Q: An aspartate in one loop of my target, a gammaproteobacterial DNA-binding protein, touches both chains of an antibody Fv.

The target is: MPNTSITEQARQQARENLVKRGQSAKDFAEQHNLNPSTVYAVLSGQSRCRRGEAHRAAVLLGIKDGVIEQ

The starting Fv is: VH: EVQLVQSGAEVKKPGASVKVSCKASGYTFTRRMMHWVRQAPGQGLEWIGGIQPLYGNQIYRRKFQGRVTMTADTSTSTVYMELSSLRSEDTAVYYCARSNGTPFPYWGQGTLVTVSS VL: DVQVTQSPSSLSASVGDRVTITCRSSQSLLLDSGNNGLSWYLHKPGKAPQLLIYEASKRASGVPDRFSGSGSGTDFTLTISSLQPEDFATYYCMQSLELPRTFGQGTKVEIK

Modelled complex:
Amino acid sequence: MPNTSITEQARQQARENLVKRGQSAKDFAEQHNLNPSTVYAVLSGQSRCRRGEAHRAAVLLGIKDGVIEQ
Amino acid sequence: EVQLVQSGAEVKKPGASVKVSCKASGYTFTRRMMHWVRQAPGQGLEWIGGIQPLYGNQIYRRKFQGRVTMTADTSTSTVYMELSSLRSEDTAVYYCARSNGTPFPYWGQGTLVTVSS
Amino acid sequence: DVQVTQSPSSLSASVGDRVTITCRSSQSLLLDSGNNGLSWYLHKPGKAPQLLIYEASKRASGVPDRFSGSGSGTDFTLTISSLQPEDFATYYCMQSLELPRTFGQGTKVEIK
């Protein structure tokens, strides 16, 4: 597998956390002012989450360790 | 400066639960992930999980899924780790650690949890 | 999961000795940034672990010059150039490539 900072195990846990809250990926995206397609790509593994909105989504989902800017 | 202060030592019986707190100060609590690490007697450091405190999103090491719950209270800048269905093997010193993205530069003082019959 | 393995598990040394500890990862720890996601910690009984080295080779604030880190990819080394009395402790490497984080099993440095 390519050298990435996000594993399928982490993505699975993120999906499970959304289910536990009764929250869809779309709900999460709206709550955090993200494009839903970005959140879908992060959760599915289609994004490497290197920079920008995908990076922010991964940090907010708790599956990438990074800084959230205010 | 940055300080992480943990709750005191606990003695529990097998089957019980324990909830350890970690109060943070000296930085913006919601901007950084908090991690939990333990060390059982005679063993090495073992990562348990982490929580992003802004929205309460967690990731756990697979062996602890189902038994561990991490929560955050942003009003008090405190993270909690609750471990249920305790076994003697869960006897350990539990540390919270704040990451700087990749390394853990700041650690709590540790909380000894003893599980004995 | 990324596994990290330290060598040796323990060693005996005298004050003034040069000490070398290795950490080997099951996959490359080279991050997209070009840095390596590997850090080293010192741990003494009754105390919290202390960060020594991050990004394989960068000393943390307040860490003496006798501590140095090197390596890239899968093979990493912590070196203590002249061991001091306060350096007798257990040392751990940790990978930061991914979550879950994983630590090496530890290397105990004991007084000879």

How should I read its mutants?

A: Every structure and binding effect here is a model's prediction, not an experimental finding. That aspartate is target D65, numbering sequentially along each chain. Each mutant is compared with the parent sequence, the best design so far.

Q: Heavy-chain G101 grazes target D65. Claim: G101K binds better than the parent sequence. Agree or disagree?

A: Disagree; predicted binding is about equal, so glycine stays. The lysine finds no steady partner, though light-chain E98 gains contact with target S5.

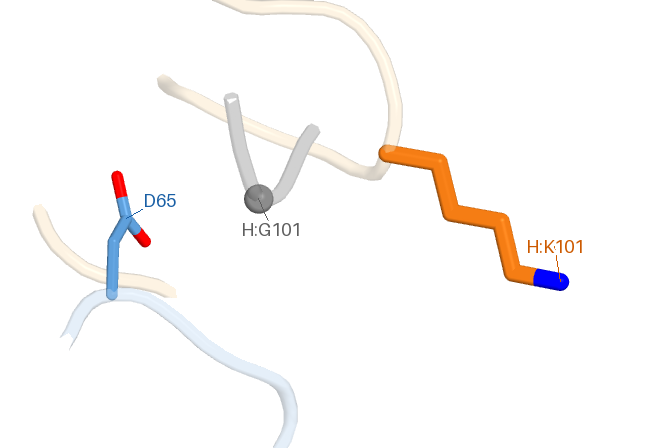
Heavy-chain G101K near target D65, with the old residue gray, the new orange and the target blue. In every panel, a dashed line is a polar contact in that particular model; the discussion ignores those that don't recur across predictions.

Q: Heavy-chain R32 rests against target V67, and light-chain E98 against target T7. Could R32Y/E98Q cost some grip?

A: No, the predicted grip tightens, and both substitutions carry forward. The tyrosine keeps target V67, while the glutamine touches target S5 and T7 and hydrogen-bonds to the T4 backbone. Its amide supplies a donor that glutamate lacks, which may help, but neither substitution is isolated.

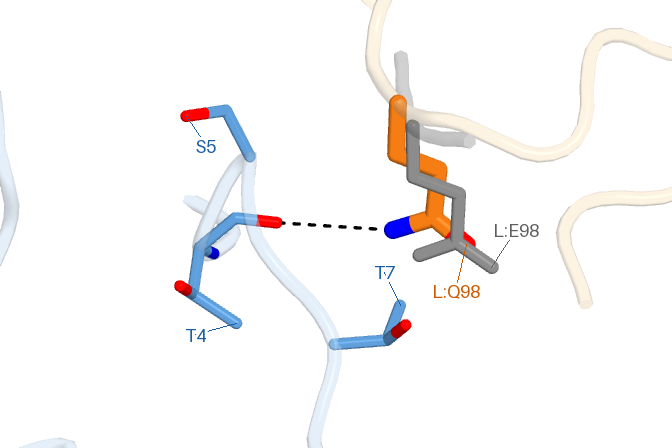
Light-chain E98Q with target T4, S5 and T7.

Q: Heavy-chain R31 touches target V67 and Q70, bonds to the I68 backbone and pairs with E69. Heavy-chain Y55 meets target R21, Q31 and H32. How does R31S/Y55D stack up?

A: Far behind in predicted binding, with no reliable pose to explain why. Shortening both side chains may remove useful packing.

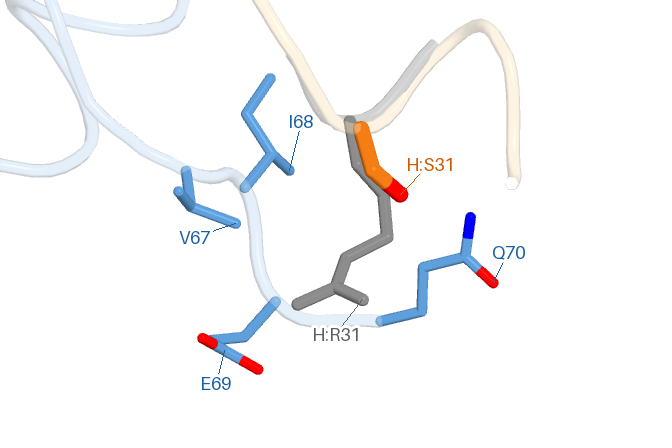
Heavy-chain R31S laid onto the parent pose, with target V67 through Q70.

Q: Heavy-chain T28 skims target Q70. Would ordering heavy-chain T28N/R31Q, which also replaces that arginine, give me a better binder?

A: No, an equivalent one is predicted, so the parent sequence stands. The asparagine still skims target Q70. The glutamine keeps the bonds to the target I68 backbone but loses the E69 salt bridge, suggesting that charge is dispensable.

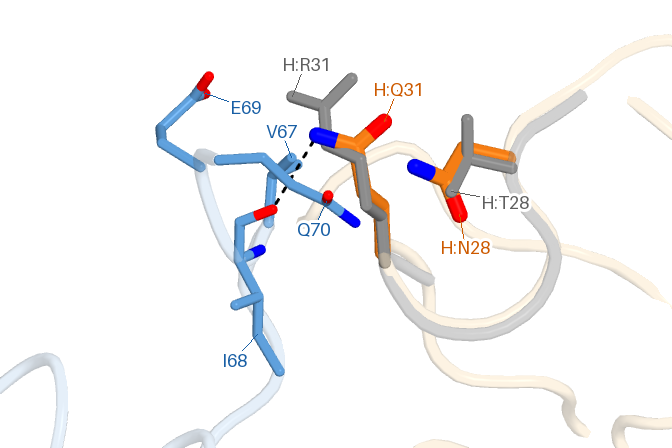
Heavy-chain T28N/R31Q with target V67 through Q70.

Q: Heavy-chain Y55 lies against target Q31 and H32, while light-chain Q27 has no steady contact. What happens to binding with Y55W/Q27Y?

A: It is predicted to stay put, and neither is kept. The tryptophan adds a hydrogen bond to target H32 and the tyrosine reaches target T4, without evident benefit.

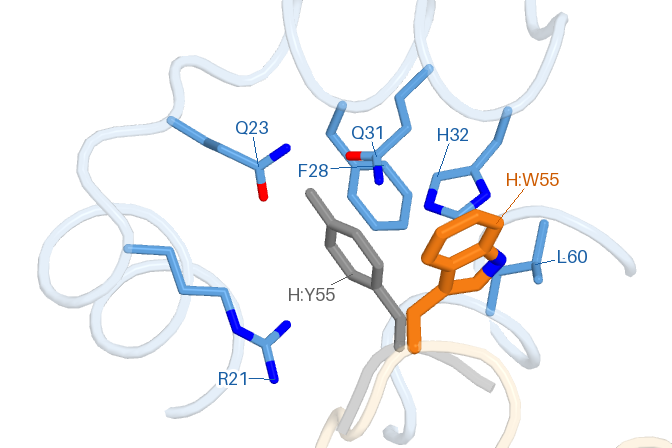
Heavy-chain Y55W with target R21, F28, Q31 and H32.

Q: Heavy-chain R31 lies along target V67 to Q70, and heavy-chain S99 hydrogen-bonds to target D65. Claim: R31F/S99R binds better. Agree or disagree?

A: Disagree; predicted binding is far worse, and no trustworthy pose emerges. Arginine may be too bulky for the serine's place beside target D65, but the phenylalanine could also be responsible.

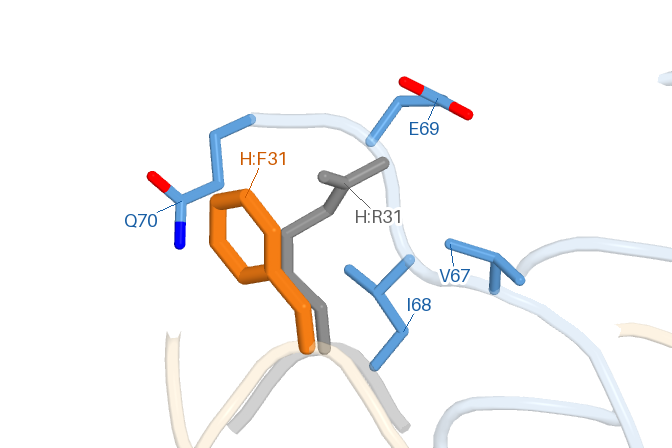
Heavy-chain R31F laid onto the parent pose, with target V67 through Q70.

Q: Heavy-chain Y55 leans on target Q31 and H32, and heavy-chain G101 brushes target D65 to V67. Could Y55L/G101K loosen the grip?

A: No, the modelled grip tightens, making this the parent sequence. The leucine nestles against target F28, H32 and L60, and the lysine against V67. Since G101K alone is neutral in the starting design, leucine's fit to this largely hydrophobic patch is the likelier cause, though they may cooperate.

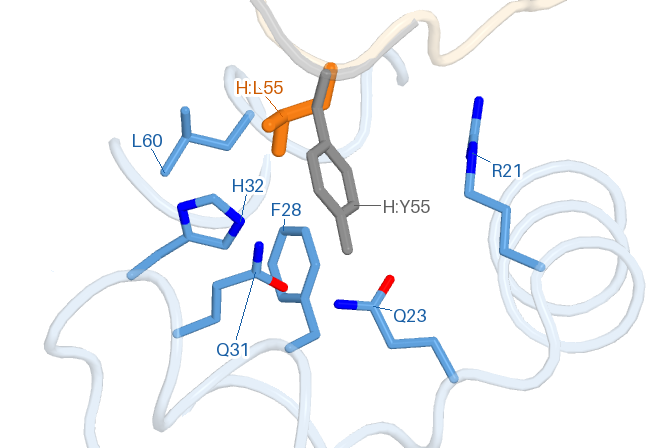
Heavy-chain Y55L with target F28, Q31, H32 and L60.

Q: Heavy-chain K101 now touches target V67, and light-chain Q98 meets target T4, S5 and T7. How does K101D/Q98E compare?

A: Behind the parent sequence, by prediction. The aspartate bonds to the target V67 backbone, while the glutamate keeps only T7. Losing the glutamine's hydrogen bond may matter, though either acid could contribute.

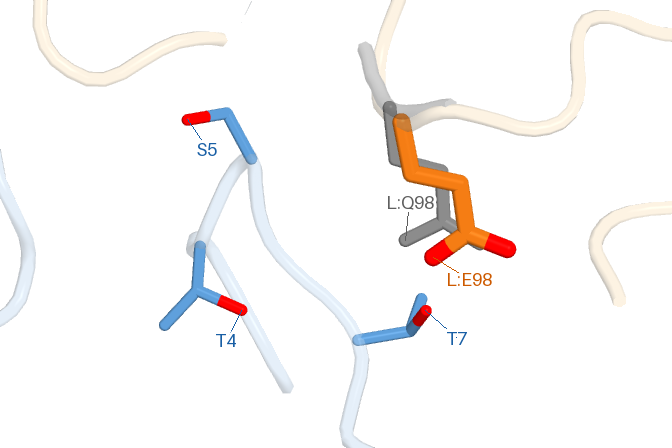
Light-chain Q98E with target T4, S5 and T7.

Q: Heavy-chain L54 touches target I68, and heavy-chain L55 covers the target F28 patch. Would ordering L54I/L55I get me a better binder?

A: No, an equivalent one is expected, so the leucines stay. The isoleucines preserve that packing, and heavy-chain I55 makes a backbone hydrogen bond to target R21. Both sites seem to tolerate different branching.

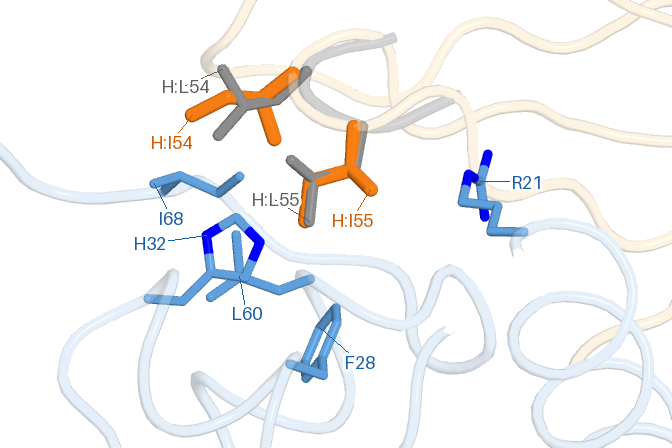
Heavy-chain L54I/L55I with target R21, F28, H32, L60 and I68.

Q: Light-chain R101 forms a salt bridge with target D65. What happens to binding with R101Y?

A: It is predicted to fall sharply. Tyrosine still touches and hydrogen-bonds to target D65, but a neutral hydroxyl probably cannot replace the positive charge. Heavy-chain K101 also loses its packing against target V67, as does light-chain D32 against target R50.

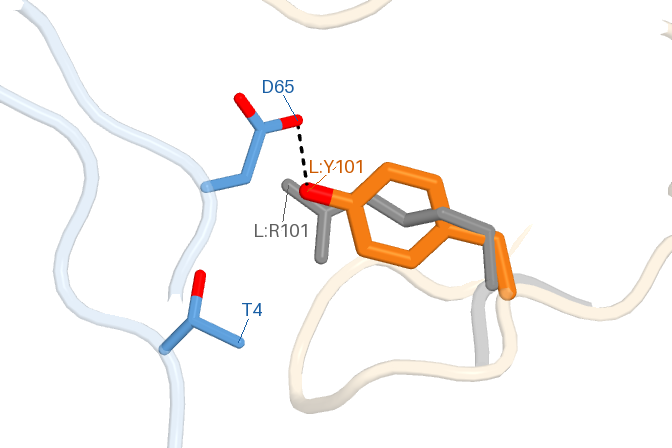
Light-chain R101Y with target T4 and D65.

Q: Light-chain D32 sits against target R50, and light-chain P100 against target Q9. Claim: D32S/P100L is an improvement. Agree or disagree?

A: Disagree; computed binding is far worse. The serine hydrogen-bonds to target R50, the leucine scarcely reaches target Q9, and neighbouring light-chain residues lose target S5 and K64. Removing a negative charge near arginine, or a loop-stiffening proline, could each be costly.

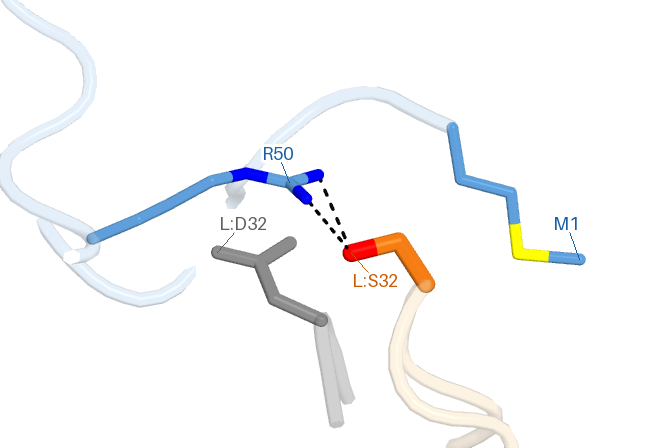
Light-chain D32S with target M1 and R50, the old binder laid onto the new pose.

Q: Heavy-chain N57 hydrogen-bonds to target R21 and the L60 backbone, and touches L61. Could N57F cost some grip?

A: No, the predicted grip tightens greatly, and this becomes the parent sequence. The ring gives up those bonds and settles among target N17, L18, R21, F28 and L61. It probably fills a hydrophobic pocket that asparagine leaves partly empty. Elsewhere, heavy-chain M33 regains target G62 and light-chain D1 bonds to target Q9.

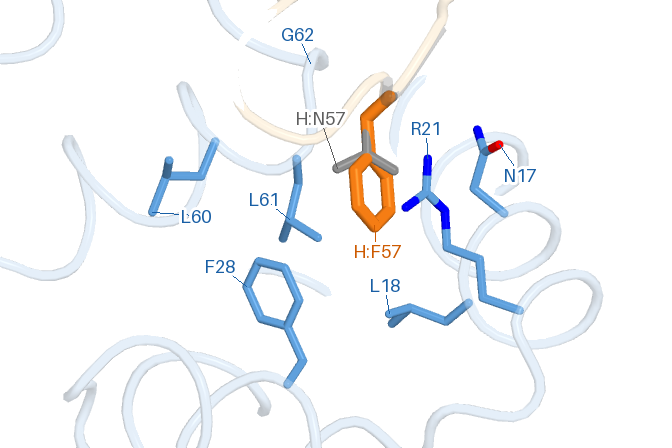
Heavy-chain N57F with target N17, L18, R21, F28 and L61.

Q: Heavy-chain I59 rests on target A10, and heavy-chain N100 grazes target V67. How does I59H/N100D stack up?

A: Behind, in the predictions. The histidine keeps target A10 and bonds to Q13, but the aspartate has no steady partner, and heavy-chain R31 and K101 both lose their packing with target V67. That loss may outweigh the new bond.

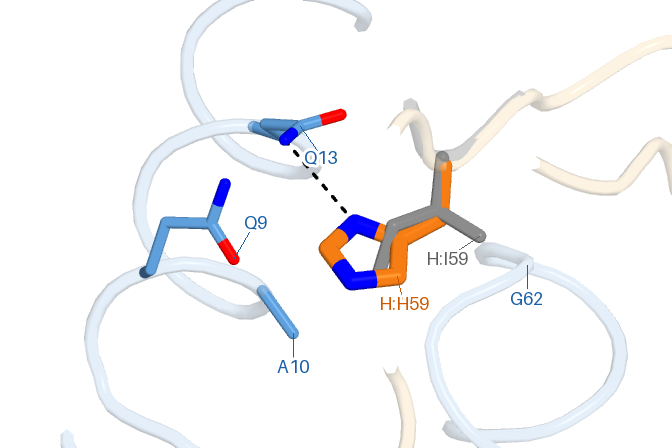
Heavy-chain I59H with target Q9, A10, Q13 and G62.

Q: With heavy-chain F57 in its pocket and heavy-chain N100 beside target V67, would ordering F57N/N100D give me a better binder?

A: No, a far worse one is predicted. The asparagine recovers its hydrogen bonds but leaves target N17, L18 and F28, while the aspartate again holds nothing steadily. Losing the ring probably explains much of the drop.

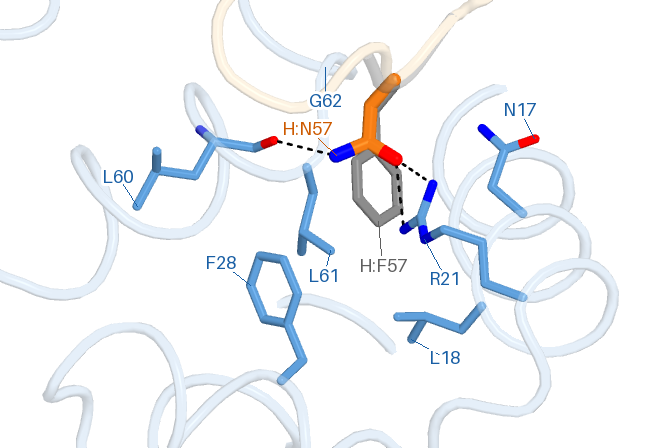
Heavy-chain F57N with target L18, R21, F28 and L60.

Q: Light-chain N36 has no lasting target contact. What happens to binding with N36D?

A: It is expected to stay put, so asparagine remains. The aspartate likewise engages nothing, and heavy-chain M33 slips off target G62 at no apparent cost.

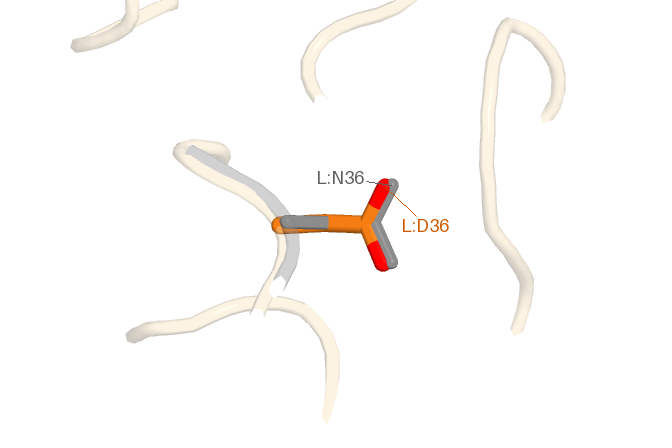
Light-chain N36D, with no target residue close enough to draw.

Q: Heavy-chain F57 occupies the pocket, and light-chain D32 now forms salt bridges with target R48 and R50. Claim: F57N/D32S binds better. Agree or disagree?

A: Disagree; modelled binding is far worse. The asparagine returns to target R21, L60 and L61, and the serine only brushes target R50. The lost salt bridges may add to the cost of removing the ring, but their share is unclear.

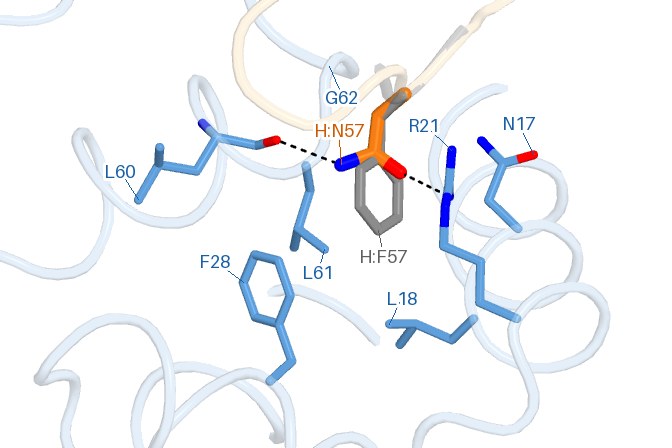
Heavy-chain F57N with target R21, F28, L60 and L61.

Q: Heavy-chain K101 lies against target V67, and heavy-chain F57 against the target L18 pocket. Could F57N/K101D weaken the grip?

A: Yes, the predicted grip loosens greatly. The asparagine bonds to the backbone of target L60 and the aspartate to that of V67, which apparently cannot make up for the lost packing.

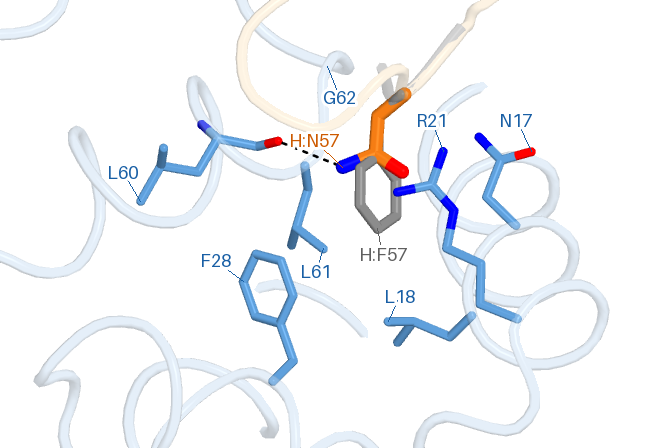
Heavy-chain F57N with target N17, L18, F28 and L60.

Q: Which design comes out best overall?

A: The one carrying heavy-chain R32Y/Y55L/N57F/G101K and light-chain E98Q, predicted to bind far better than the start.

Its sequence is: VH: EVQLVQSGAEVKKPGASVKVSCKASGYTFTRYMMHWVRQAPGQGLEWIGGIQPLLGFQIYRRKFQGRVTMTADTSTSTVYMELSSLRSEDTAVYYCARSNKTPFPYWGQGTLVTVSS VL: DVQVTQSPSSLSASVGDRVTITCRSSQSLLLDSGNNGLSWYLHKPGKAPQLLIYEASKRASGVPDRFSGSGSGTDFTLTISSLQPEDFATYYCMQSLQLPRTFGQGTKVEIK

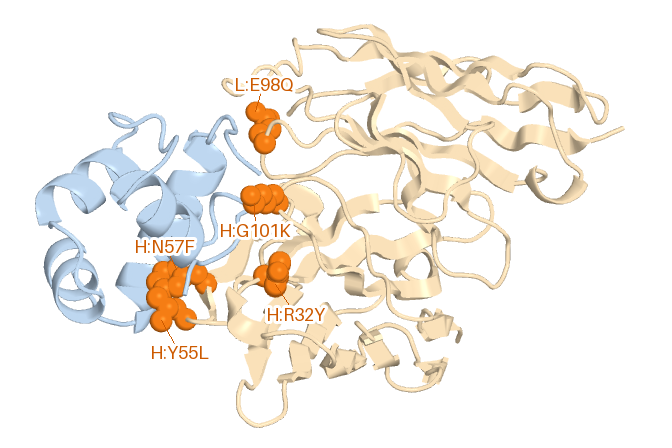
The final complex, target pale blue and binder pale orange, with side chains that differ from the start as orange spheres.

Q: What does this target want from a binder?

A: The predictions most clearly favor phenylalanine at heavy-chain 57, among target L18, F28 and L61, and arginine at light-chain 101, paired with target D65. Heavy-chain H35 and S99 also hydrogen-bond to that aspartate. Leucine or isoleucine suits heavy-chain 54 and 55, and either arginine or glutamine at heavy-chain 31 holds the target I68 backbone.

On the weaker evidence of paired substitutions, they favor light-chain Q98 beside target S5 and T7, heavy-chain Y32 and K101 against target V67, and keeping light-chain D32 and P100. They argue against trading the pocket's ring for a small polar side chain or removing the charge opposite target D65. Less certainly, they discourage bulk at heavy-chain 99 and aspartate at heavy-chain 55, 100 or 101.